# Mutating a minibinder against the KH-like domain of Der

The target is the KH-like domain of the GTPase Der from Finegoldia magna.

Target sequence: MRISTGVLNDVISKAVLLNPPPSDKGVRLKIFYITQIEARPPKFLVFINRNDLMHFSYQRYIENQLRENFSFEGVPLQFEFKTRG

Starting binder sequence: MTAEEIIKNAKGFSKKELLEAVRELVKKAAEEKDTPEDKLTEAVWYVEDLKETRFGGGNFDAELLAEVNAIKDAEVDKLADEIEAEQ

Predicted complex (target, then binder):
Amino acid sequence: MRISTGVLNDVISKAVLLNPPPSDKGVRLKIFYITQIEARPPKFLVFINRNDLMHFSYQRYIENQLRENFSFEGVPLQFEFKTRG
Amino acid sequence: MTAEEIIKNAKGFSKKELLEAVRELVKKAAEEKDTPEDKLTEAVWYVEDLKETRFGGGNFDAELLAEVNAIKDAEVDKLADEIEAEQ
Repeated sequence: MRISTGVLNDVISKAVLLNPPPSDKGVRLKIFYITQIEARPPKFLVFINRNDLMHFSYQRYIENQLRENFSFEGVPLQFEFKTRG
Repeated sequence: MTAEEIIKNAKGFSKKELLEAVRELVKKAAEEKDTPEDKLTEAVWYVEDLKETRFGGGNFDAELLAEVNAIKDAEVDKLADEIEAEQ
């Protein structure tokens, strides 16, 4: 199953509002965009401001939000992070 | 008048003209890359940069921003389909 990009971003935007990522030295992780590029297994490209701000605990939070909103039972979710440059 | 010129002088053009220029520029930016994943990545960053520089912090019509995002989503979904087809 590949989720449409618009639906995916709606879910992620709400997840970030409910539980904003922590600041690190006055800089907060910003997630600009997410899209799914593979279905078996599901793989997501996540567009962020800095790789070193995506802590494992926050990535797990995002993964849990995806699993609460979509049927990914029994499969690992893969994330690849993109920054400007 | 080129799409680049329209975007530089955005307030002088209709929404329709702006959106057609955005659509053309997103595709042009993506075509500078070789693989569908690199094209997708470039399209996303191009639109995010455009929103920061030309549409500046919510000073523009929310409907215009929503339509710019829809252009981004459409190009990204098309390129994601191409990535999956290569698998």

Every structure and binding outcome here is computed, and none is measured in an experiment.

## 1. T41I

Problem: What happens when T41I replaces a small polar residue in the binder's third helix with a hydrophobic one?

Solution: Predicted binding is slightly improved, and the mutant becomes the parent sequence. Like threonine, isoleucine lies against target F47 and K82. The partners are the same, so the gain probably reflects a better match to an aromatic ring and the hydrocarbon stem of a lysine.

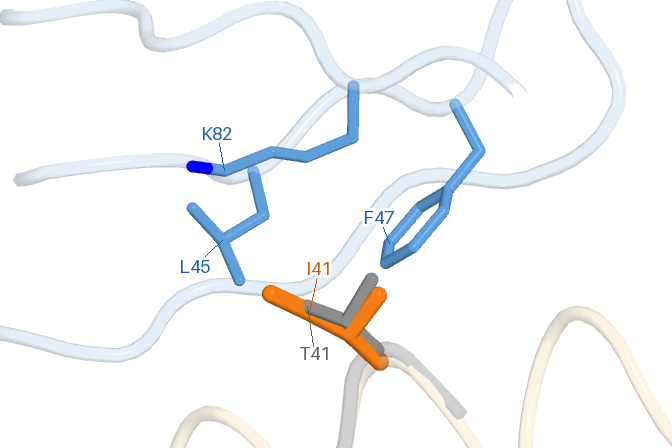
T41I, with the old side chain in gray, the new one in orange, and target L45, F47 and K82 in blue. These views use one predicted model apiece and draw its polar contacts as dashes; the discussion ignores those that don't recur across predictions.

## 2. D73N

Problem: Does it matter if D73N removes a negative charge from the binder's fourth helix?

Solution: Predicted binding is essentially unchanged, so the parent sequence stays. Asparagine keeps the hydrogen bond to target Y33 and also rests against that residue. A neutral amide apparently serves this tyrosine as well as a carboxylate does.

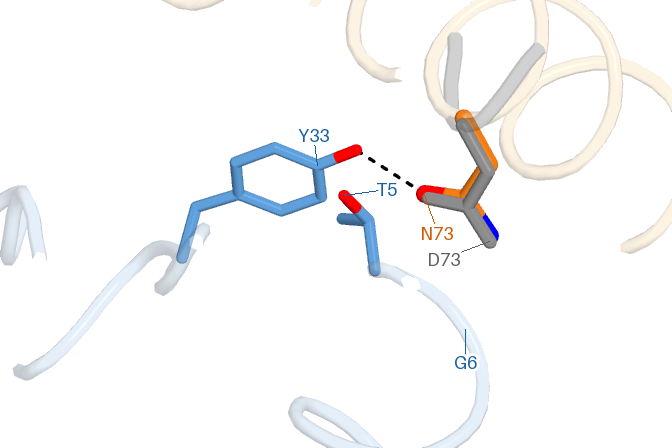
D73N beside target T5, G6 and Y33.

## 3. V44M

Problem: How does the binder respond to a longer, more flexible side chain in helix 3, as in V44M?

Solution: The mutant ranks about level and is not kept. Methionine retains valine's contacts with target Y33 and F47 and reaches F32 too. However, binder E48 loses touch with that same F32, and binder W45 loses its hydrogen bond to the target T83 backbone, so gains and losses may cancel.

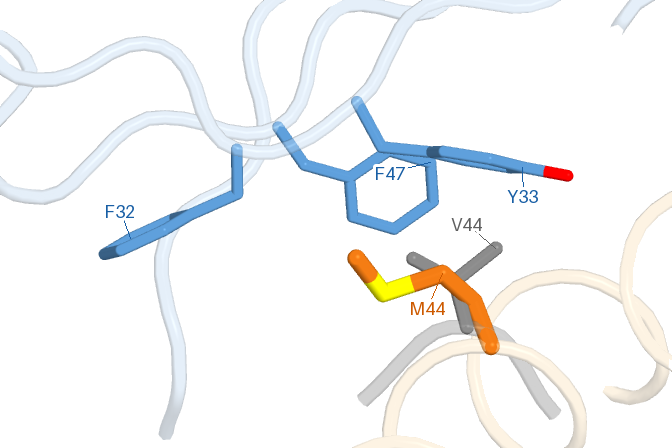
V44M among target F32, Y33 and F47.

## 4. L40I/W45L/K72V/V76Y

Problem: What follows when L40I/W45L/K72V/V76Y reshapes binder helices 3 and 4 together?

Solution: Predicted binding is greatly reduced, and the parent sequence stands. In the parent, binder L40 meets target T35 and F47, binder W45 meets target F32, F47, T83 and R84, and binder K72 and V76 both touch target Y33. The mutant cannot be placed reliably on the target, so its contacts are unknown. Losing the large tryptophan ring is a plausible cause, but no mutation is isolated.

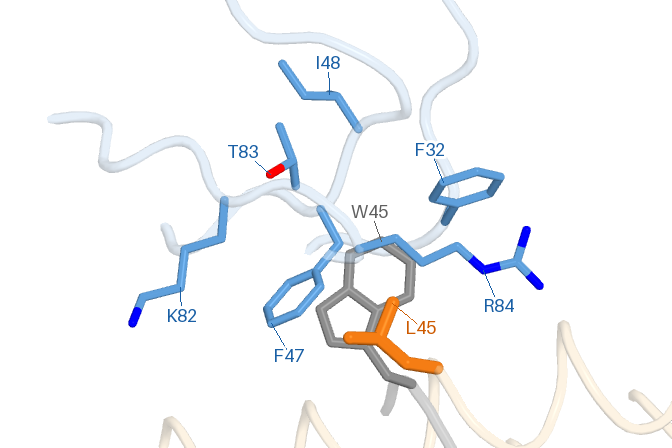
The W45L site with target F32, F47, I48, K82, T83 and R84.

## 5. R23L/D73N/V76T/E84I

Problem: Where does R23L/D73N/V76T/E84I rank, with one mutation in binder helix 2 and the rest in helix 4?

Solution: It ranks higher and becomes the parent sequence. Binder T76 adds a hydrogen bond to target Y33 that valine cannot make, and binder N73 bonds to that tyrosine through its backbone as well as its side chain. Binder position 84 trades a salt bridge with target R2 for packing against R2, I37 and E38. Neither residue at binder position 23 makes a lasting contact.

The new hydrogen bonds and nonpolar packing may both help, but the credit belongs to the set. Only D73N has been tested alone, with a neutral result.

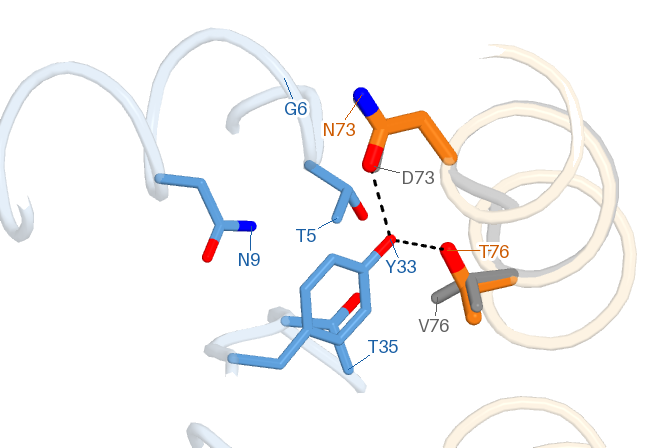
V76T and D73N near target T5, G6, N9, Y33 and T35.

## 6. L40I/E48N

Problem: In binder helix 3, L40I/E48N moves a side-chain branch and swaps an acid for a shorter amide. What is the effect?

Solution: The mutant is predicted to bind more weakly and is dropped. Leucine sits against target T35 and F47, whereas isoleucine only grazes them, and asparagine scarcely reaches the glutamate's partner, target F32. The salt bridge from binder E52 to target R84 also gives way to one with target K30. Looser packing on the aromatic residues is a likely cause, through either mutation or both.

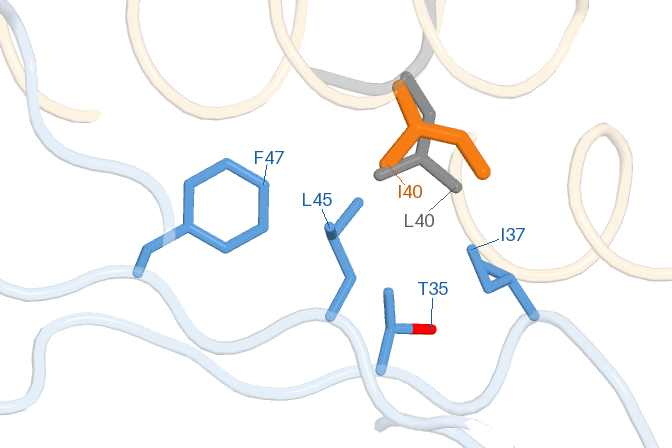
L40I with target T35, I37, L45 and F47.

## 7. A43G/K72M

Problem: What comes of A43G/K72M, which puts glycine in binder helix 3 and removes a positive charge from helix 4?

Solution: Predicted binding is about the same, and neither mutation is carried forward. Binder position 43 has no stable target contact either way. Methionine lies along target Y33 as lysine does and adds a backbone hydrogen bond, suggesting that this contact does not need lysine's charge.

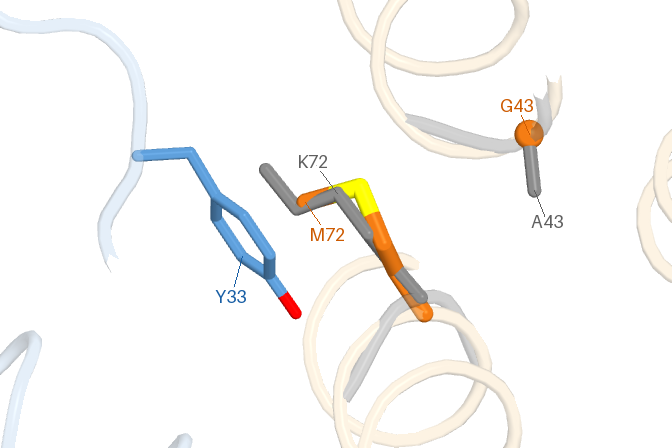
K72M and A43G, shown with target Y33.

## 8. D81Q

Problem: How does the binder fare when D81Q turns an acid in helix 4 into a longer, neutral amide?

Solution: Predicted binding is improved, making this the parent sequence. The salt bridge to target R2 disappears, and glutamine only brushes that arginine. Elsewhere, binder Q87 gains a hydrogen bond to the target I37 backbone and binder N73 meets target G6, while hydrogen bonds to target T83 and Y33 are lost. These mixed changes do not clearly explain the gain.

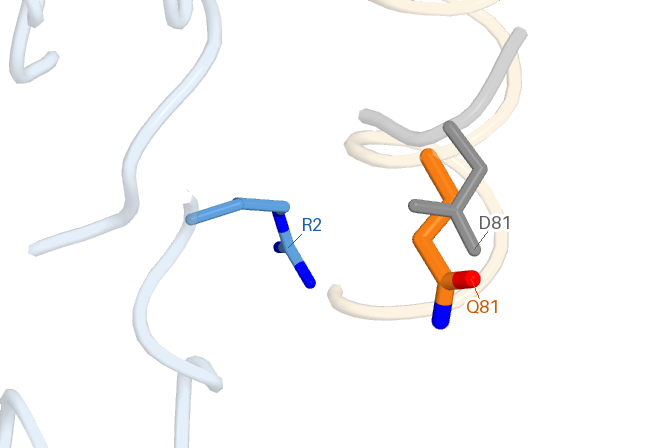
D81Q next to target R2.

## 9. D77Q

Problem: What does the same substitution do one turn earlier in the binder helix, as D77Q?

Solution: This mutant ranks far lower and is discarded. Binder D77 forms a salt bridge with target R2 and hydrogen bonds to both the backbone and side chain of target T5. Glutamine loses all of these and merely skims target S4, T5 and G6. The site seems to call for a short, charged group that can satisfy these partners together.

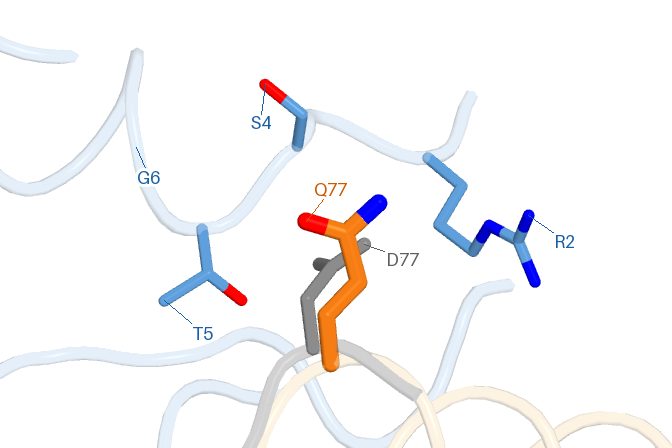
D77Q with target R2, S4, T5 and G6.

## 10. W45F

Problem: W45F exchanges one aromatic residue for another in binder helix 3. How does the mutant compare?

Solution: It is predicted to bind much more weakly, so tryptophan stays. Phenylalanine still touches target F47, T83 and R84 and picks up K82, but target F32 loses contact with both this position and binder E48. The larger indole ring is probably needed to span the surface from target F32 to R84. That would also fit the result of mutant 4, which contains W45L.

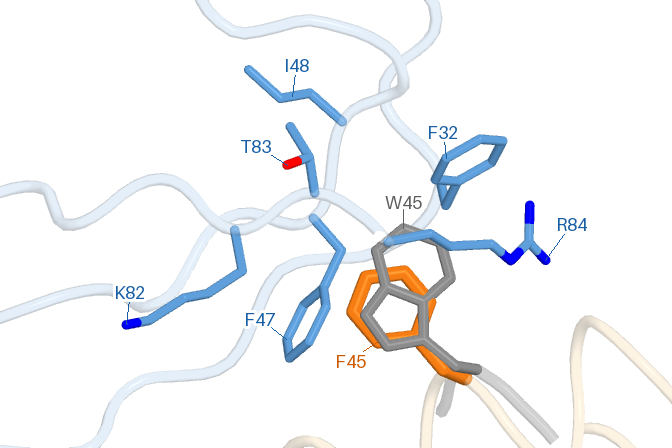
W45F amid target F32, F47, I48, K82, T83 and R84.

## 11. D49Y/I84H

Problem: What happens when D49Y/I84H brings a ring into each of binder helices 3 and 4?

Solution: Predicted binding is sharply reduced, and the parent sequence is retained. Binder D49 forms a salt bridge with target R84, whereas tyrosine finds no steady partner. Histidine at binder position 84 keeps target R2 but exchanges I37 and E38 for A39. Both the lost charge pair and the lost packing could contribute, and this mutant cannot separate them.

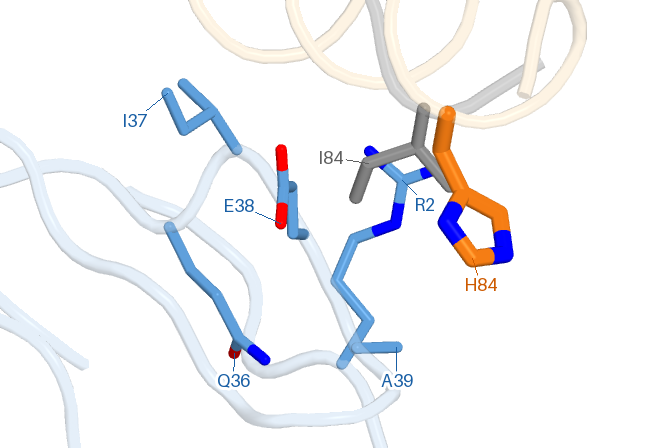
I84H beside target R2, Q36, I37, E38 and A39.

## 12. L19K/R54I/E67A/Q81D

Problem: L19K/R54I/E67A/Q81D redistributes charge across binder helices 2, 3 and 4. Where does it rank?

Solution: It ranks lower and is set aside. Aspartate at binder position 81 restores the salt bridge to target R2, while binder E48 loses target F32 and binder E52 loses its salt bridge to target R84. The other mutated positions have no persistent target contacts before or after. They might act through the binder's fold, but the contacts do not settle the cause.

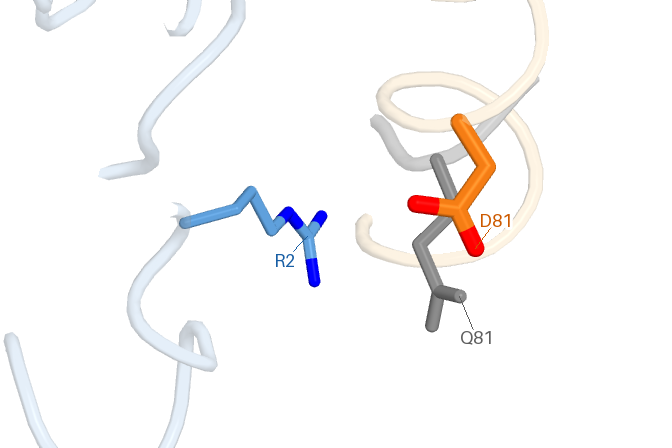
Q81D alongside target R2.

## 13. F13M/Q81D

Problem: What if Q81D is paired with a mutation in a binder loop, giving F13M/Q81D?

Solution: The mutant is predicted to bind more tightly and becomes the parent sequence. Binder D81 again pairs with target R2, and hydrogen bonds return from binder W45 to the target T83 backbone and from binder N73 to target Y33.

This sequence differs from mutant 5 only by F13M, yet it outranks mutant 8, which itself outranks mutant 5. That points to a benefit from methionine. Binder position 13 makes no steady target contact, so the effect is presumably indirect.

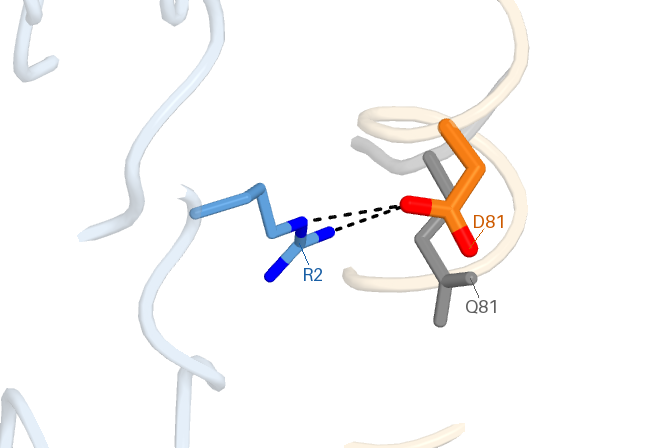
Q81D and target R2.

## 14. A80I

Problem: What does extra hydrophobic bulk do in binder helix 4, as in A80I?

Solution: Predicted binding is effectively unchanged, and alanine remains. Isoleucine turns glancing contacts with target R2, T35, Q36 and I37 into close packing. Meanwhile, binder L40 loses target T35 and F47, and binder T76 also loses target T35. Filling one space seems to ease neighboring side chains off the surface.

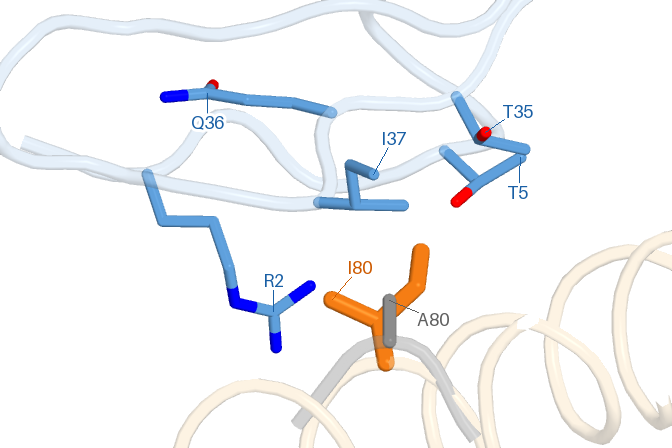
A80I with target R2, T5, T35, Q36 and I37.

## 15. D77E

Problem: D77E keeps the charge in binder helix 4 and adds a methylene group. What is the result?

Solution: Predicted binding is reduced, so the parent sequence keeps aspartate. Glutamate preserves the salt bridge with target R2 and the hydrogen bond to the target T5 backbone. It loses the bond to that threonine's side chain and its own backbone bond to the arginine. Together with D77Q, this suggests that both charge and length matter here.

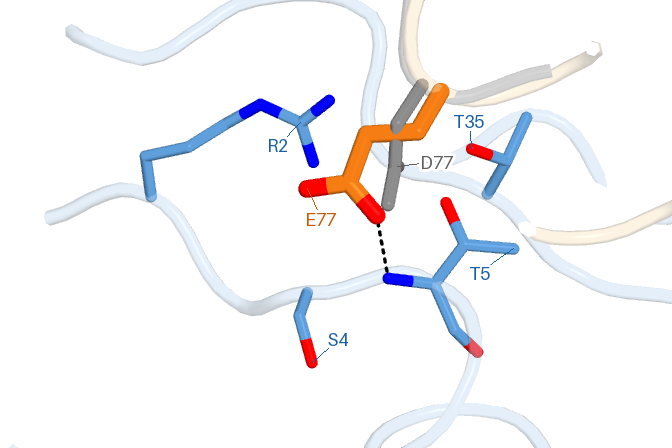
D77E near target R2, S4, T5 and T35.

## 16. I84Y

Problem: How does a large aromatic residue fare near the end of binder helix 4, in I84Y?

Solution: The mutant ranks lower and is not adopted. Tyrosine keeps isoleucine's contacts with target R2 and I37 and adds E38 and A39. However, binder D77 loses its salt bridge to target R2, and binder Q87 lets go of target I37 and E38. The ring may disturb interactions worth more than those it adds.

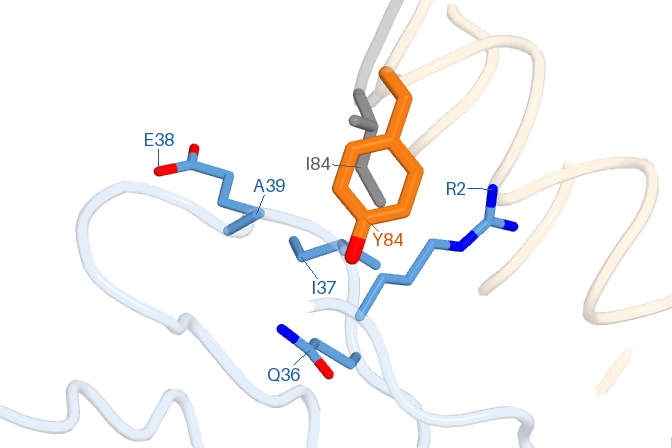
I84Y among target R2, Q36, I37, E38 and A39.

## 17. K72Y

Problem: What does tyrosine do earlier in the same binder helix, in K72Y?

Solution: The ranking hardly moves, and lysine is kept. Either side chain leans on target Y33, although the mutant lacks the hydrogen bond from binder W45 to the target T83 backbone. As with methionine in mutant 7, this position seems to accept varied side chains that offer some nonpolar surface.

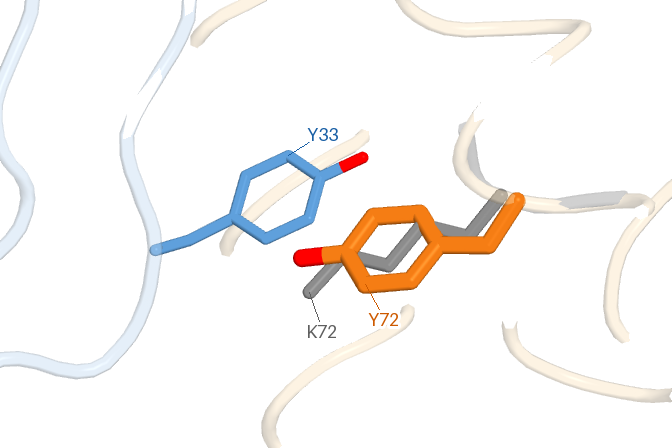
K72Y next to target Y33.

## 18. T76V/I84D

Problem: T76V/I84D removes a hydroxyl from binder helix 4 and adds an acid. How does it compare?

Solution: Predicted binding is about unchanged, so the parent sequence stands. Valine keeps threonine's packing against target Y33 and T35 without the hydrogen bond. Aspartate gives up packing against target R2 and I37, but touches E38 and forms hydrogen bonds with the target backbone at I37 and A39, the former through its own backbone. Each mutation may be neutral, or their effects may offset.

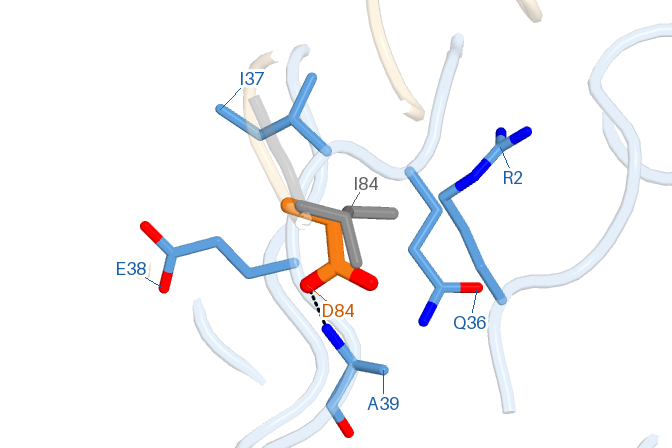
I84D with target R2, Q36, I37, E38 and A39.

## What the target wants from a binder

The best design is mutant 13, which ranks far higher than the start and carries F13M/R23L/T41I/D73N/V76T/E84I.

Final binder sequence: MTAEEIIKNAKGMSKKELLEAVLELVKKAAEEKDTPEDKLIEAVWYVEDLKETRFGGGNFDAELLAEVNAIKNAETDKLADEIIAEQ

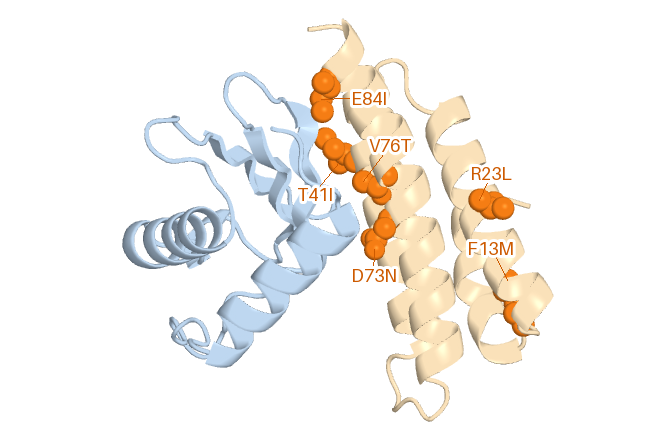
The final complex, with the target in pale blue, the binder in pale orange, and side chains that differ from the start as orange spheres.

On binder helix 3, the predictions favor hydrophobic side chains covering target F32, Y33 and F47. Tryptophan at binder position 45 has the strongest support, accompanied by leucine at 40, isoleucine at 41, and valine or methionine at 44. At the edge, binder E48 touches target F32 and binder D49 pairs with target R84. Keeping these acids and binder L40 looks prudent, although the evidence comes only from combined mutations.

On binder helix 4, the predictions favor aspartate at 77, where it engages target R2 and T5. Binder N73 and T76 offer hydrogen bonds to target Y33, though neither appears essential, and binder positions 72 and 80 tolerate the substitutions tried. Binder position 84 accommodates isoleucine, or aspartate alongside T76V, while position 81 does not appear to need its salt bridge.

The predictions disfavor a smaller residue at binder position 45, a longer side chain at 77 whether charged or neutral, and a bulky ring at 84. They also give no reward for added bulk that gains contacts at the expense of its neighbors.